# Mutating a minibinder against ribosomal protein uL5

The target is uL5, a protein of the large ribosomal subunit, here from a Parcubacteria group bacterium.

Target sequence: MTTSLISEKYNKAVPVLMKKFGIDNRMAVPRVTKVTINVGIGKMLGQKGVDEDKIIGAISEDLARICGQKPEVRYAKKDIANFKLRQGAPSGLRVTLRGRRMNDFIGRFVNVDLPRTRDFKGIKLSSVDKDGNLNIGIPEQIIFPEVSPDSIRLIFGFSITIGTSSGNRDEAIELFRLLGFPFEKSEL

The starting binder has 68 residues and three helices: DELDKKKSVEEKAQFLFDQLKEIDEEGEEEEVEDAYLDFMDAVEENYPDQYDEIQKELIKLMKEYGNQ

Modelled complex:
């Protein structure tokens, strides 16, 4: 049933990565390990007159459509200057994608969602950190075709973090390229 | 006992690694990736609280094997 597109690309990437980085066995080749999506909502909830449950519900609905998985609410870990609003208050929403659901999301993200972004110039190489994880900011959720234009109630941004098993930035960049992630044409 | 808990995670990862090793030695490259995904999906279903720990240990074993 269901070798995903990303699984097929990874299988084709393995010998390329082995040759380029001198890896002798496919079991040691870096792989994507999880995808984490985060929405910060503290600013939205700090405004007067807002309905906390309505905001969380609206964002949760859109994230579930984008990710294929219901988000969880994140809560503040630390009090602010005033104890009334603090530890235990909602601060964000998070989705963690693993395994085949992760691969399915990556396939849609790279092959459907990113190509439909009109002014997308590519992912900056600086978005891959020294540990080999890729960090992408999405300014508005409405660029995703999964979001219904008829039911958009608010616009929010979110971050995507794609973790890898690599501790080497160069390996991770090549892995992401071979999986189809579009990097910005820099000076190279 | 923390040692018993770590041993349990390590024992689960070792079991999964041993299965992947057999597939690697006898099968096609695509079979290894499919098996890995099946195993990690099963870990998510049956041991969701240990997923990250088991994955980390499994990948460690896979890297050690690949770098022999």
């Amino acid at each position: 049933m269901t070798t995903s597109l990303i699984s097929e690309k990874y299988n084709k990437a393995v010998p390329v990565l082995m040759k380029k980085f001198g890896i002798d066995n496919r079991m040691a080749v870096p792989r994507v390990t999880k995808v984490t999506i985060n929405v910060g909502i503290g600013k939205m909830l700090g405004q007067k007159g807002v309905d906390e449950d309505k905001i969380i519900g609206a964002i949760s609905e859109d994230l579930a459509r984008i990710c294929g998985q219901k988000p969880e609410v994140r809560y503040a870990k630390k009090d602010i200057a005033n104890f009334k609003l603090r530890q235990g208050a909602p601060s964000g929403l998070r989705v963690t994608l693993r395994g085949r659901r992760m691969n399915d999301f990556i396939g849609r993200f790279v092959n459907v969602d990113l190509p439909r972004t009109r002014d997308f110039k590519g992912i900056k190489l600086s978005s891959v950190d020294k540990d080999g994880n890729l960090n992408i900011g999405i300014p508005e959720q409405i660029i995703f075709p999964e979001v219904s234009p008829d039911s958009i109630r608010l616009i929010f941004g979110f971050s995507i973090t794609i973790g890898t098993s690599s501790g080497n930035r160069d390996e991770a960049i090549e892995l992401f390229r071979l999986l189809g992630f579009p990097f910005e044409k820099s000076e190279l | 006992d923390e040692l018993d808990k770590k041993k349990s995670v390590e024992e689960k990862a070792q079991f999964l690694f041993d299965q992947l090793k057999e597939i690697d030695e006898e099968g096609e490259e695509e079979e290894v990736e499919d098996a890995y995904l099946d195993f990690m999906d099963a870990v998510e279903e049956n041991y969701p609280d240990q997923y990250d720990e088991i994955q980390k240990e499994l990948i460690k074993l896979m890297k050690e094997y690949g770098n022999q």

The site is strongly basic, with target Arg26, Arg31, Lys34, Arg98 and Arg100 lying alongside Tyr10, Asn25, Met27, Thr33 and Ser165. Binder helix 2 runs past several of the arginines, helix 1 reaches Met27, and helix 3 stretches from Arg98 to Met27.

All structures and binding outcomes here are computed, with no affinity measurements behind them. Mutations are always in the binder, and each candidate is built on and compared with the running best.

## Candidate 1: D1N/E26S

Binder Asp1, at the N-terminus, and Glu26, in helix 1, have no lasting contact with the target. Replacing both is predicted to be helpful, and the pair enters the running best. Neither new residue engages the target, so direct contacts do not explain the gain.

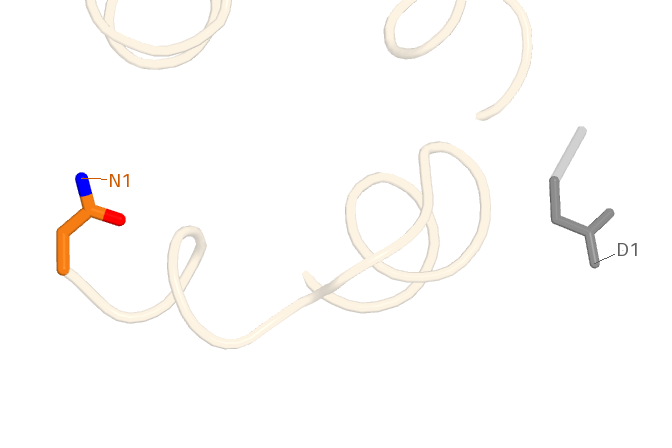
D1N, with the old binder laid onto the new pose and no target residue near enough to draw; close-ups show old side chains in gray, new ones in orange and target residues in blue. Each close-up shows one of several predicted models, with close polar atoms joined by dashes; only those that persist from model to model count as bonds in the text.

## Candidate 2: A42K

Ala42 sits in binder helix 2, clear of the target. Lysine here is predicted to be helpful and is carried forward. It finds no target partner either; one possibility is that a positive charge steadies this very acidic helix.

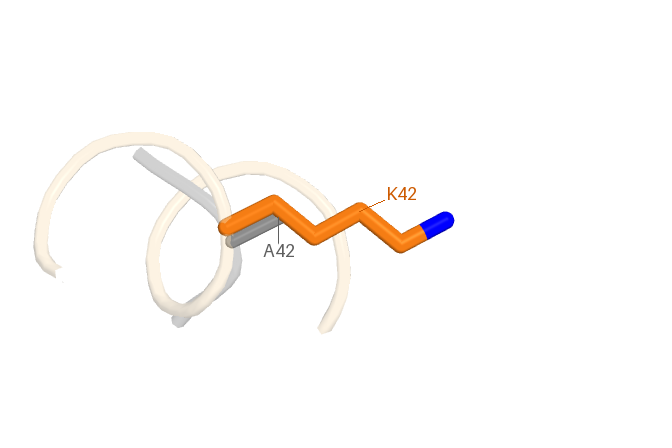
A42K, with no target residue close enough to be drawn.

## Candidate 3: I59Y

Binder Ile59, in helix 3, rests against target Arg31 and Ser165. The change is predicted to be harmful. Tyrosine keeps both neighbours and adds Thr33, while contacts shift as far away as binder Glu29, which trades its backbone hydrogen bond to target Arg26 for a salt bridge. The spot may suit a compact aliphatic side chain better than a ring.

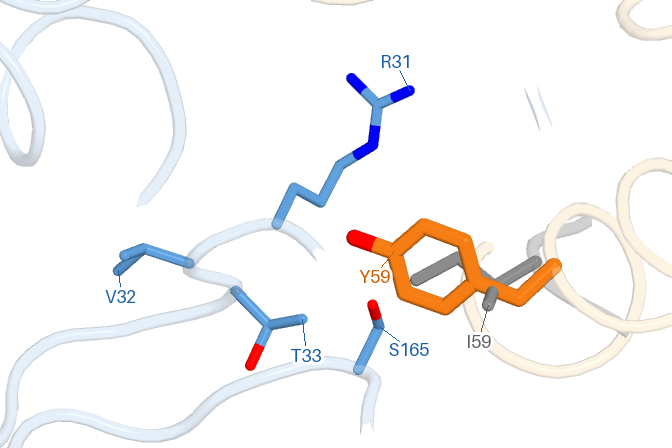
I59Y with target Arg31, Val32, Thr33 and Ser165.

## Candidate 4: D34E/N67Y

In helix 2, binder Asp34 touches target Met1 and makes a backbone hydrogen bond with Arg100; Asn67, at the end of helix 3, only grazes target Ala28. Together the mutations are predicted to be severely harmful. The binder no longer has a reliable placement, so there are no new contacts to read, and either mutation could be responsible.

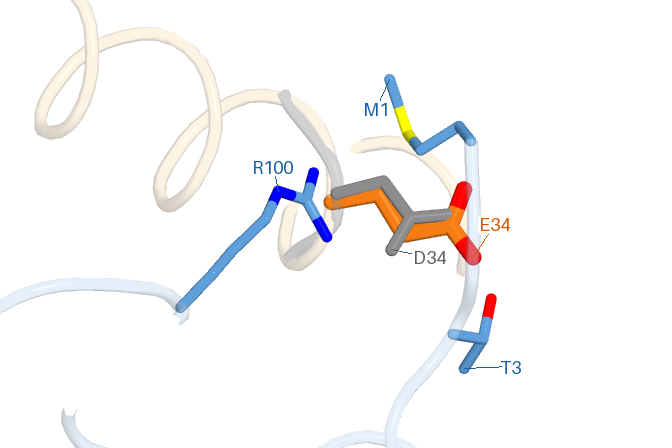
D34E, with the variant laid onto the earlier pose, near target Met1, Thr3 and Arg100.

## Candidate 5: Y36F

Binder Tyr36, in helix 2, lies against target Arg31. Removing just its hydroxyl is predicted to be harmful. Phenylalanine keeps the same contact, leaving the loss without an obvious cause. Perhaps a ring with a polar tip suits the surroundings of an arginine better.

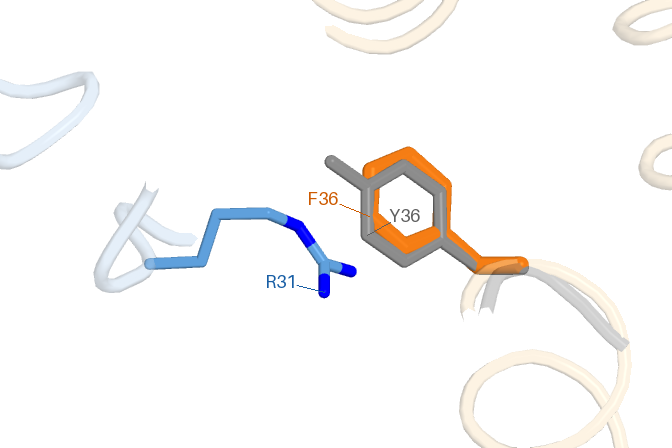
Y36F beside target Arg31.

## Candidate 6: K6Y/D24Y

Binder Lys6 is in the N-terminal loop, off the interface, while Asp24 in helix 1 just brushes target Asn25, Arg26 and Met27. The two tyrosines are predicted to be helpful, and both join the running best.

Tyr24 lies against all of those target residues and hydrogen bonds to Asn25, whereas Tyr6 stays out of contact. A longer side chain closing the gap at position 24 is the likelier explanation, although neither mutation is tested alone.

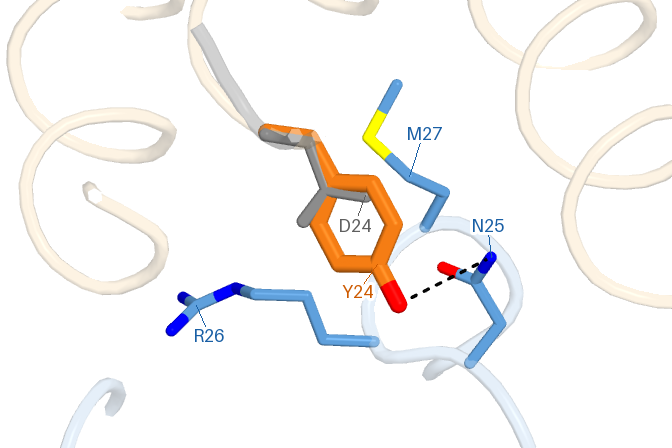
D24Y with target Asn25, Arg26 and Met27.

## Candidate 7: F17V/L20Y

Both positions are in binder helix 1, where Phe17 presses on target Met27 and Leu20 lightly touches it. This combination is predicted to be very harmful.

Tyr20 makes fuller contact with Met27, but Val17 hardly reaches it, and binder Tyr24 loses its hold on target Asn25. Moving the aromatic bulk one turn along the helix probably disturbs the fit around the methionine, and perhaps the binder's own core.

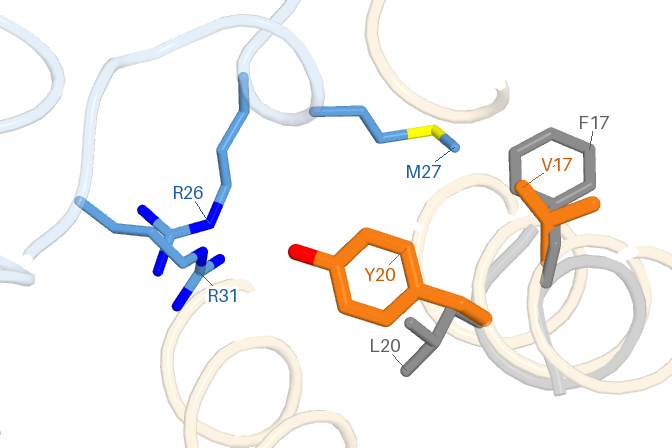
L20Y and F17V with target Arg26, Met27 and Arg31.

## Candidate 8: D38N/E44D

Along binder helix 2, Asp38 forms a salt bridge with target Arg100 and Glu44 leans on Arg98. The pair is predicted to be harmless but no improvement, so the running best stands. Asn38 still hydrogen bonds to Arg100, and the shorter Asp44 draws back from Arg98. The charge at 38 may be dispensable because binder Asp41 also pairs with Arg100.

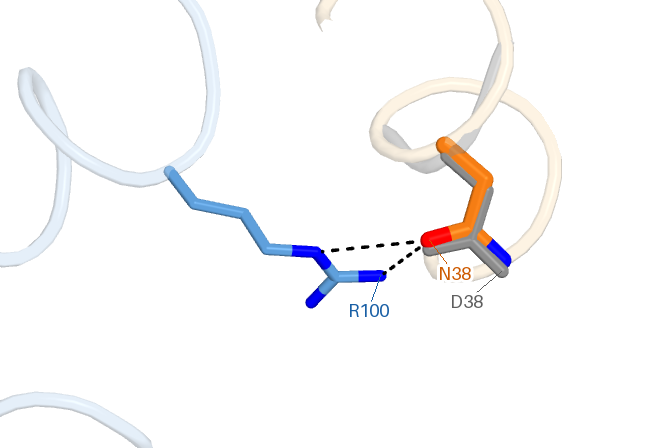
D38N beside target Arg100.

## Candidate 9: E33Y/Y51E

Binder Glu33, in helix 2, touches target Tyr10 and pairs with Arg31; Tyr51, in helix 3, lies along Arg98. Exchanging their residue types is predicted to be neutral and is not adopted.

Tyr33 gives up the salt bridge but spreads across target Ser7, Tyr10, Arg31 and Asn103, hydrogen bonding to the last. Glu51 gains a salt bridge with Arg98, while binder Asp41 loses its own with Arg100. Gains and losses plausibly cancel.

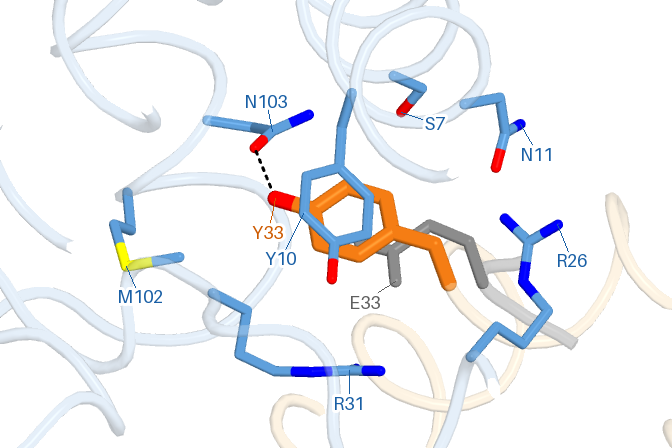
E33Y among target Ser7, Tyr10, Arg31, Asn103 and their neighbours.

## Candidate 10: Y24D/L37N

Binder Tyr24 covers target Asn25 through Met27, and Leu37 in helix 2 sits against Gly99 and Arg100. Making both small and polar is predicted to be harmful.

Asp24 retains only the hydrogen bond to Asn25. Asn37 leaves its partners and skims Ser7 and Asn103, and binder Asp34 and Asp38 lose their bonds to Arg100. Reduced nonpolar contact at either position could account for the result.

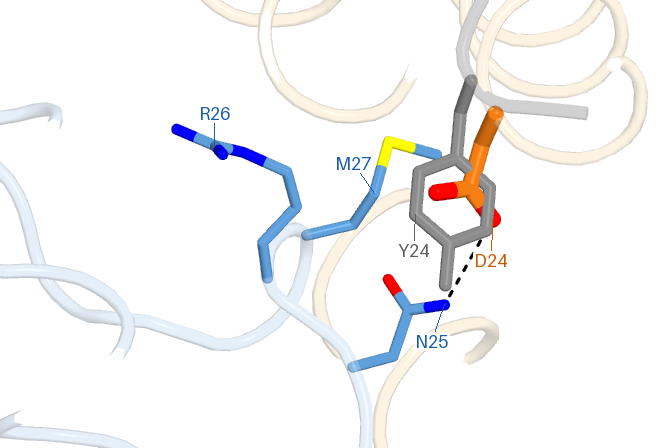
Y24D with target Asn25, Arg26 and Met27.

## Candidate 11: E33D/L37A

These mutations shorten binder Glu33, the partner of target Tyr10 and Arg31, and Leu37, which meets Gly99 and Arg100. The predicted effect is harmful.

Asp33 keeps its partners and adds a salt bridge to Arg26, but Ala37 falls out of contact, and binder Glu30 comes away from target Asn11. The missing leucine is the natural suspect, as in candidate 10, though it is never changed alone.

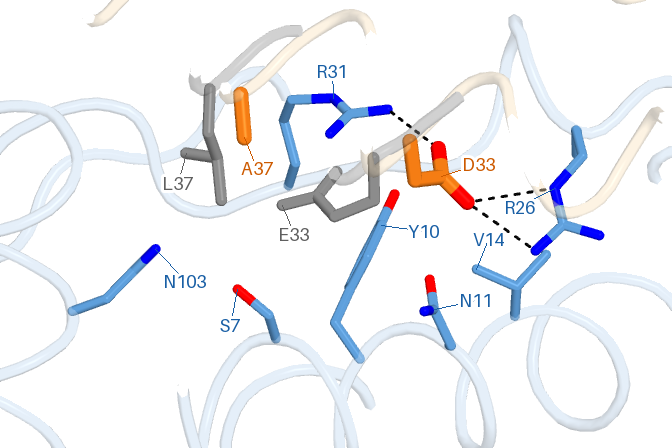
E33D and L37A with target Ser7, Tyr10, Arg26, Arg31 and nearby residues.

## Candidate 12: I59Q/G66T

In helix 3, binder Ile59 contacts target Arg31 and Ser165, and Gly66 sits at the fringe of Asn25, Met27 and Ala28. The prediction is that these mutations are highly harmful, with the binding pose left uncertain. Glutamine may forfeit a useful aliphatic contact, or threonine may crowd a spot where glycine fits; neither idea can be checked here.

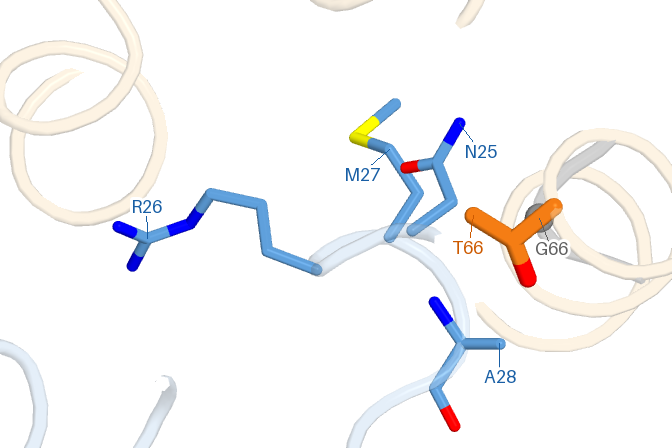
G66T, with the variant laid onto the earlier pose, near target Asn25, Arg26, Met27 and Ala28.

## Candidate 13: Y24E/E29D

Binder Tyr24 spans target Asn25 through Met27, and Glu29, early in helix 2, has a backbone hydrogen bond with Arg26. This pair is predicted to be harmless, without displacing the running best.

Glu24 keeps the Asn25 hydrogen bond and the Met27 contact, while binder Asp29 and Val32 settle against Arg26. Position 24 therefore need not be aromatic in this setting. Reach may matter more, since aspartate there falls short of Met27.

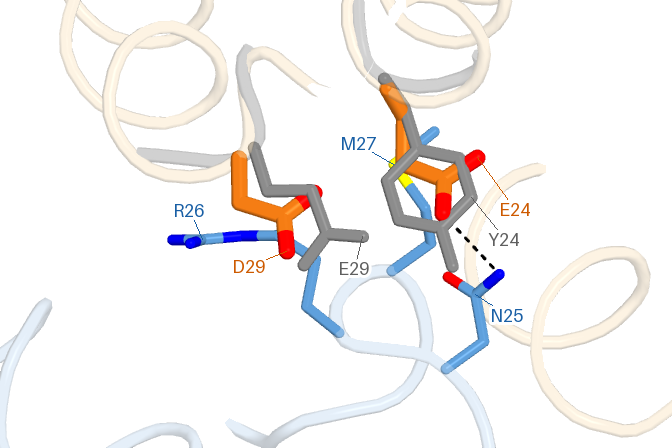
Y24E and E29D with target Asn25, Arg26 and Met27.

## Candidate 14: Q55Y/M62F

Binder Gln55 hydrogen bonds to the backbone of target Thr33, and Met62, further along helix 3, touches Met27. Aromatics at both positions are predicted to be strongly harmful.

The rings stay beside the same partners, but the Thr33 hydrogen bond disappears. Binder Phe17 also loses Met27, and Tyr24 its bond to Asn25. The cause could be the missing glutamine amide, crowding around Met27, or both.

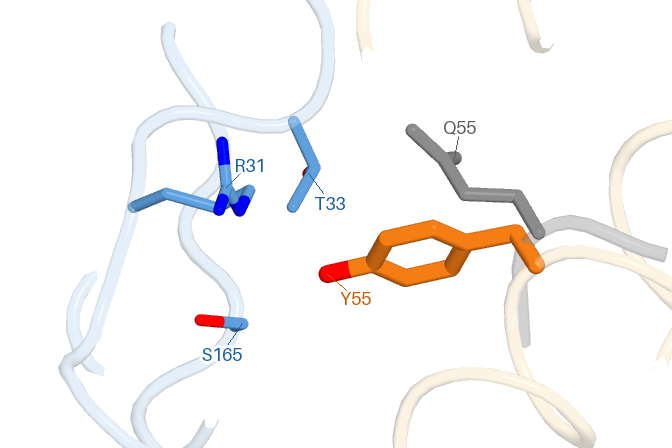
Q55Y with target Arg31, Thr33 and Ser165.

## Candidate 15: D41L

Binder Asp41, in helix 2, holds target Arg100 through a salt bridge and a hydrogen bond to its backbone. Leucine in its place is predicted to be harmful. It can form neither bond and keeps no regular contact with the target. As a single mutation, this is good evidence that the carboxylate contributes.

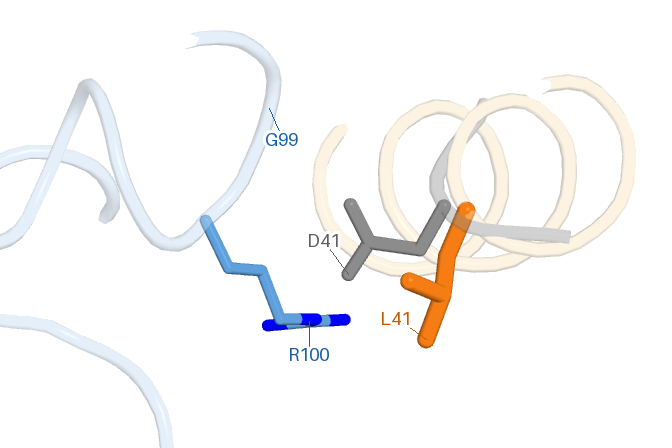
D41L near target Gly99 and Arg100.

## Candidate 16: E29D/E30V

Binder Glu29 and Glu30 make backbone hydrogen bonds with target Arg26 and Asn11, respectively, and Glu30 also rests on Asn11. Changing both is predicted to be harmless, with no gain to carry forward. Val30 is only loosely in touch with Asn11 and Arg26, and binder Tyr24 loses its bond to Asn25. Asp29 adds a salt bridge to Arg26, which may compensate.

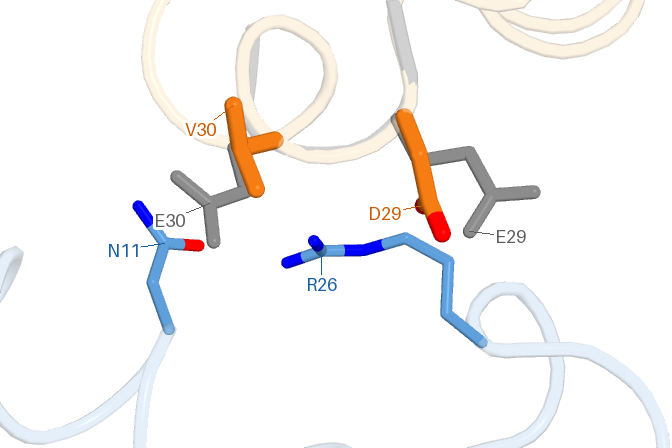
E30V and E29D with target Asn11 and Arg26.

## Candidate 17: E30Q/Y36E

Binder Glu30 contacts target Asn11, and Tyr36 lies against Arg31. These mutations are predicted to be very harmful.

Gln30 makes only glancing contacts. Glu36 forms a salt bridge with Arg31, but binder Glu33 loses its own, so the arginine merely changes partners. Since valine at 30 is tolerated in candidate 16 and phenylalanine at 36 is not in candidate 5, suspicion falls mainly on losing the tyrosine.

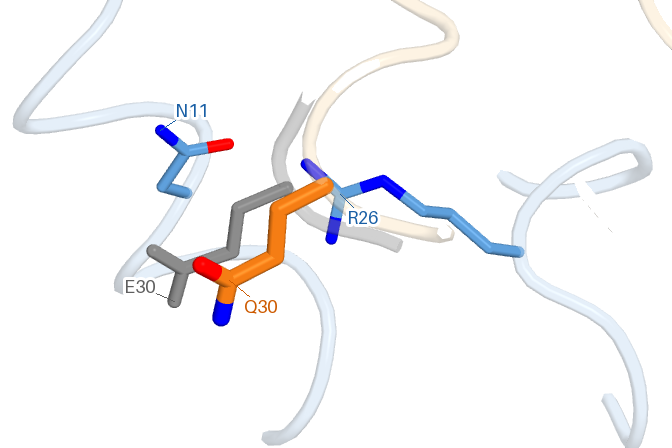
E30Q with target Asn11 and Arg26.

## The best design and what the target wants

The overall best is candidate 6, carrying D1N/K6Y/D24Y/E26S/A42K. It is predicted to bind far better than the start, with a confidently modelled interface, although Tyr24 is the only new residue that contacts the target.

Final sequence: NELDKYKSVEEKAQFLFDQLKEIYESGEEEEVEDAYLDFMDKVEENYPDQYDEIQKELIKLMKEYGNQ

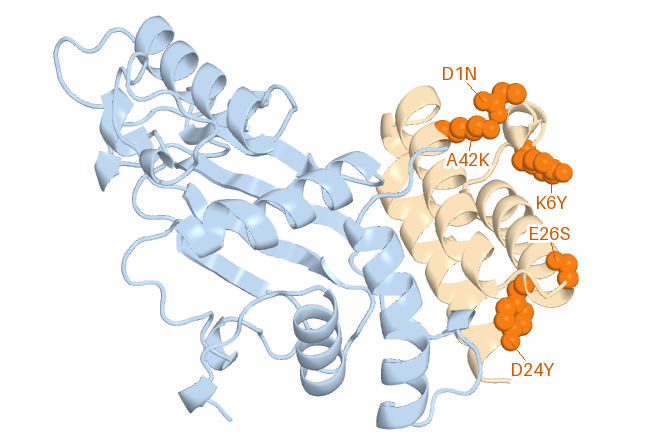
The final complex, with the target in pale blue, the binder in pale orange and side chains that differ from the start as orange spheres.

The predictions favor a mix of charge pairing and close-fitting side chains. Single mutations support keeping binder Asp41 against target Arg100, Tyr36 with its hydroxyl beside Arg31, and the compact Ile59 between Arg31 and Ser165. Away from the interface, they favor lysine over alanine at 42.

Paired mutations suggest, less firmly, a side chain at binder position 24 long enough to reach target Met27 while hydrogen bonding to Asn25. They also favor Phe17 and Met62 around Met27, the nonpolar Leu37 against Gly99 and Arg100, and the Gln55 amide at the Thr33 backbone. Binder positions 29, 30, 33, 38, 44 and 51 each accept a substitution in at least one pairing.

The predictions argue against shrinking the nonpolar contacts, putting new rings into helix 3 at 55, 59, 62 or 67, and trading Tyr36 for an acid. Basic as this site is, no candidate that adds a salt bridge to it is predicted to bind better.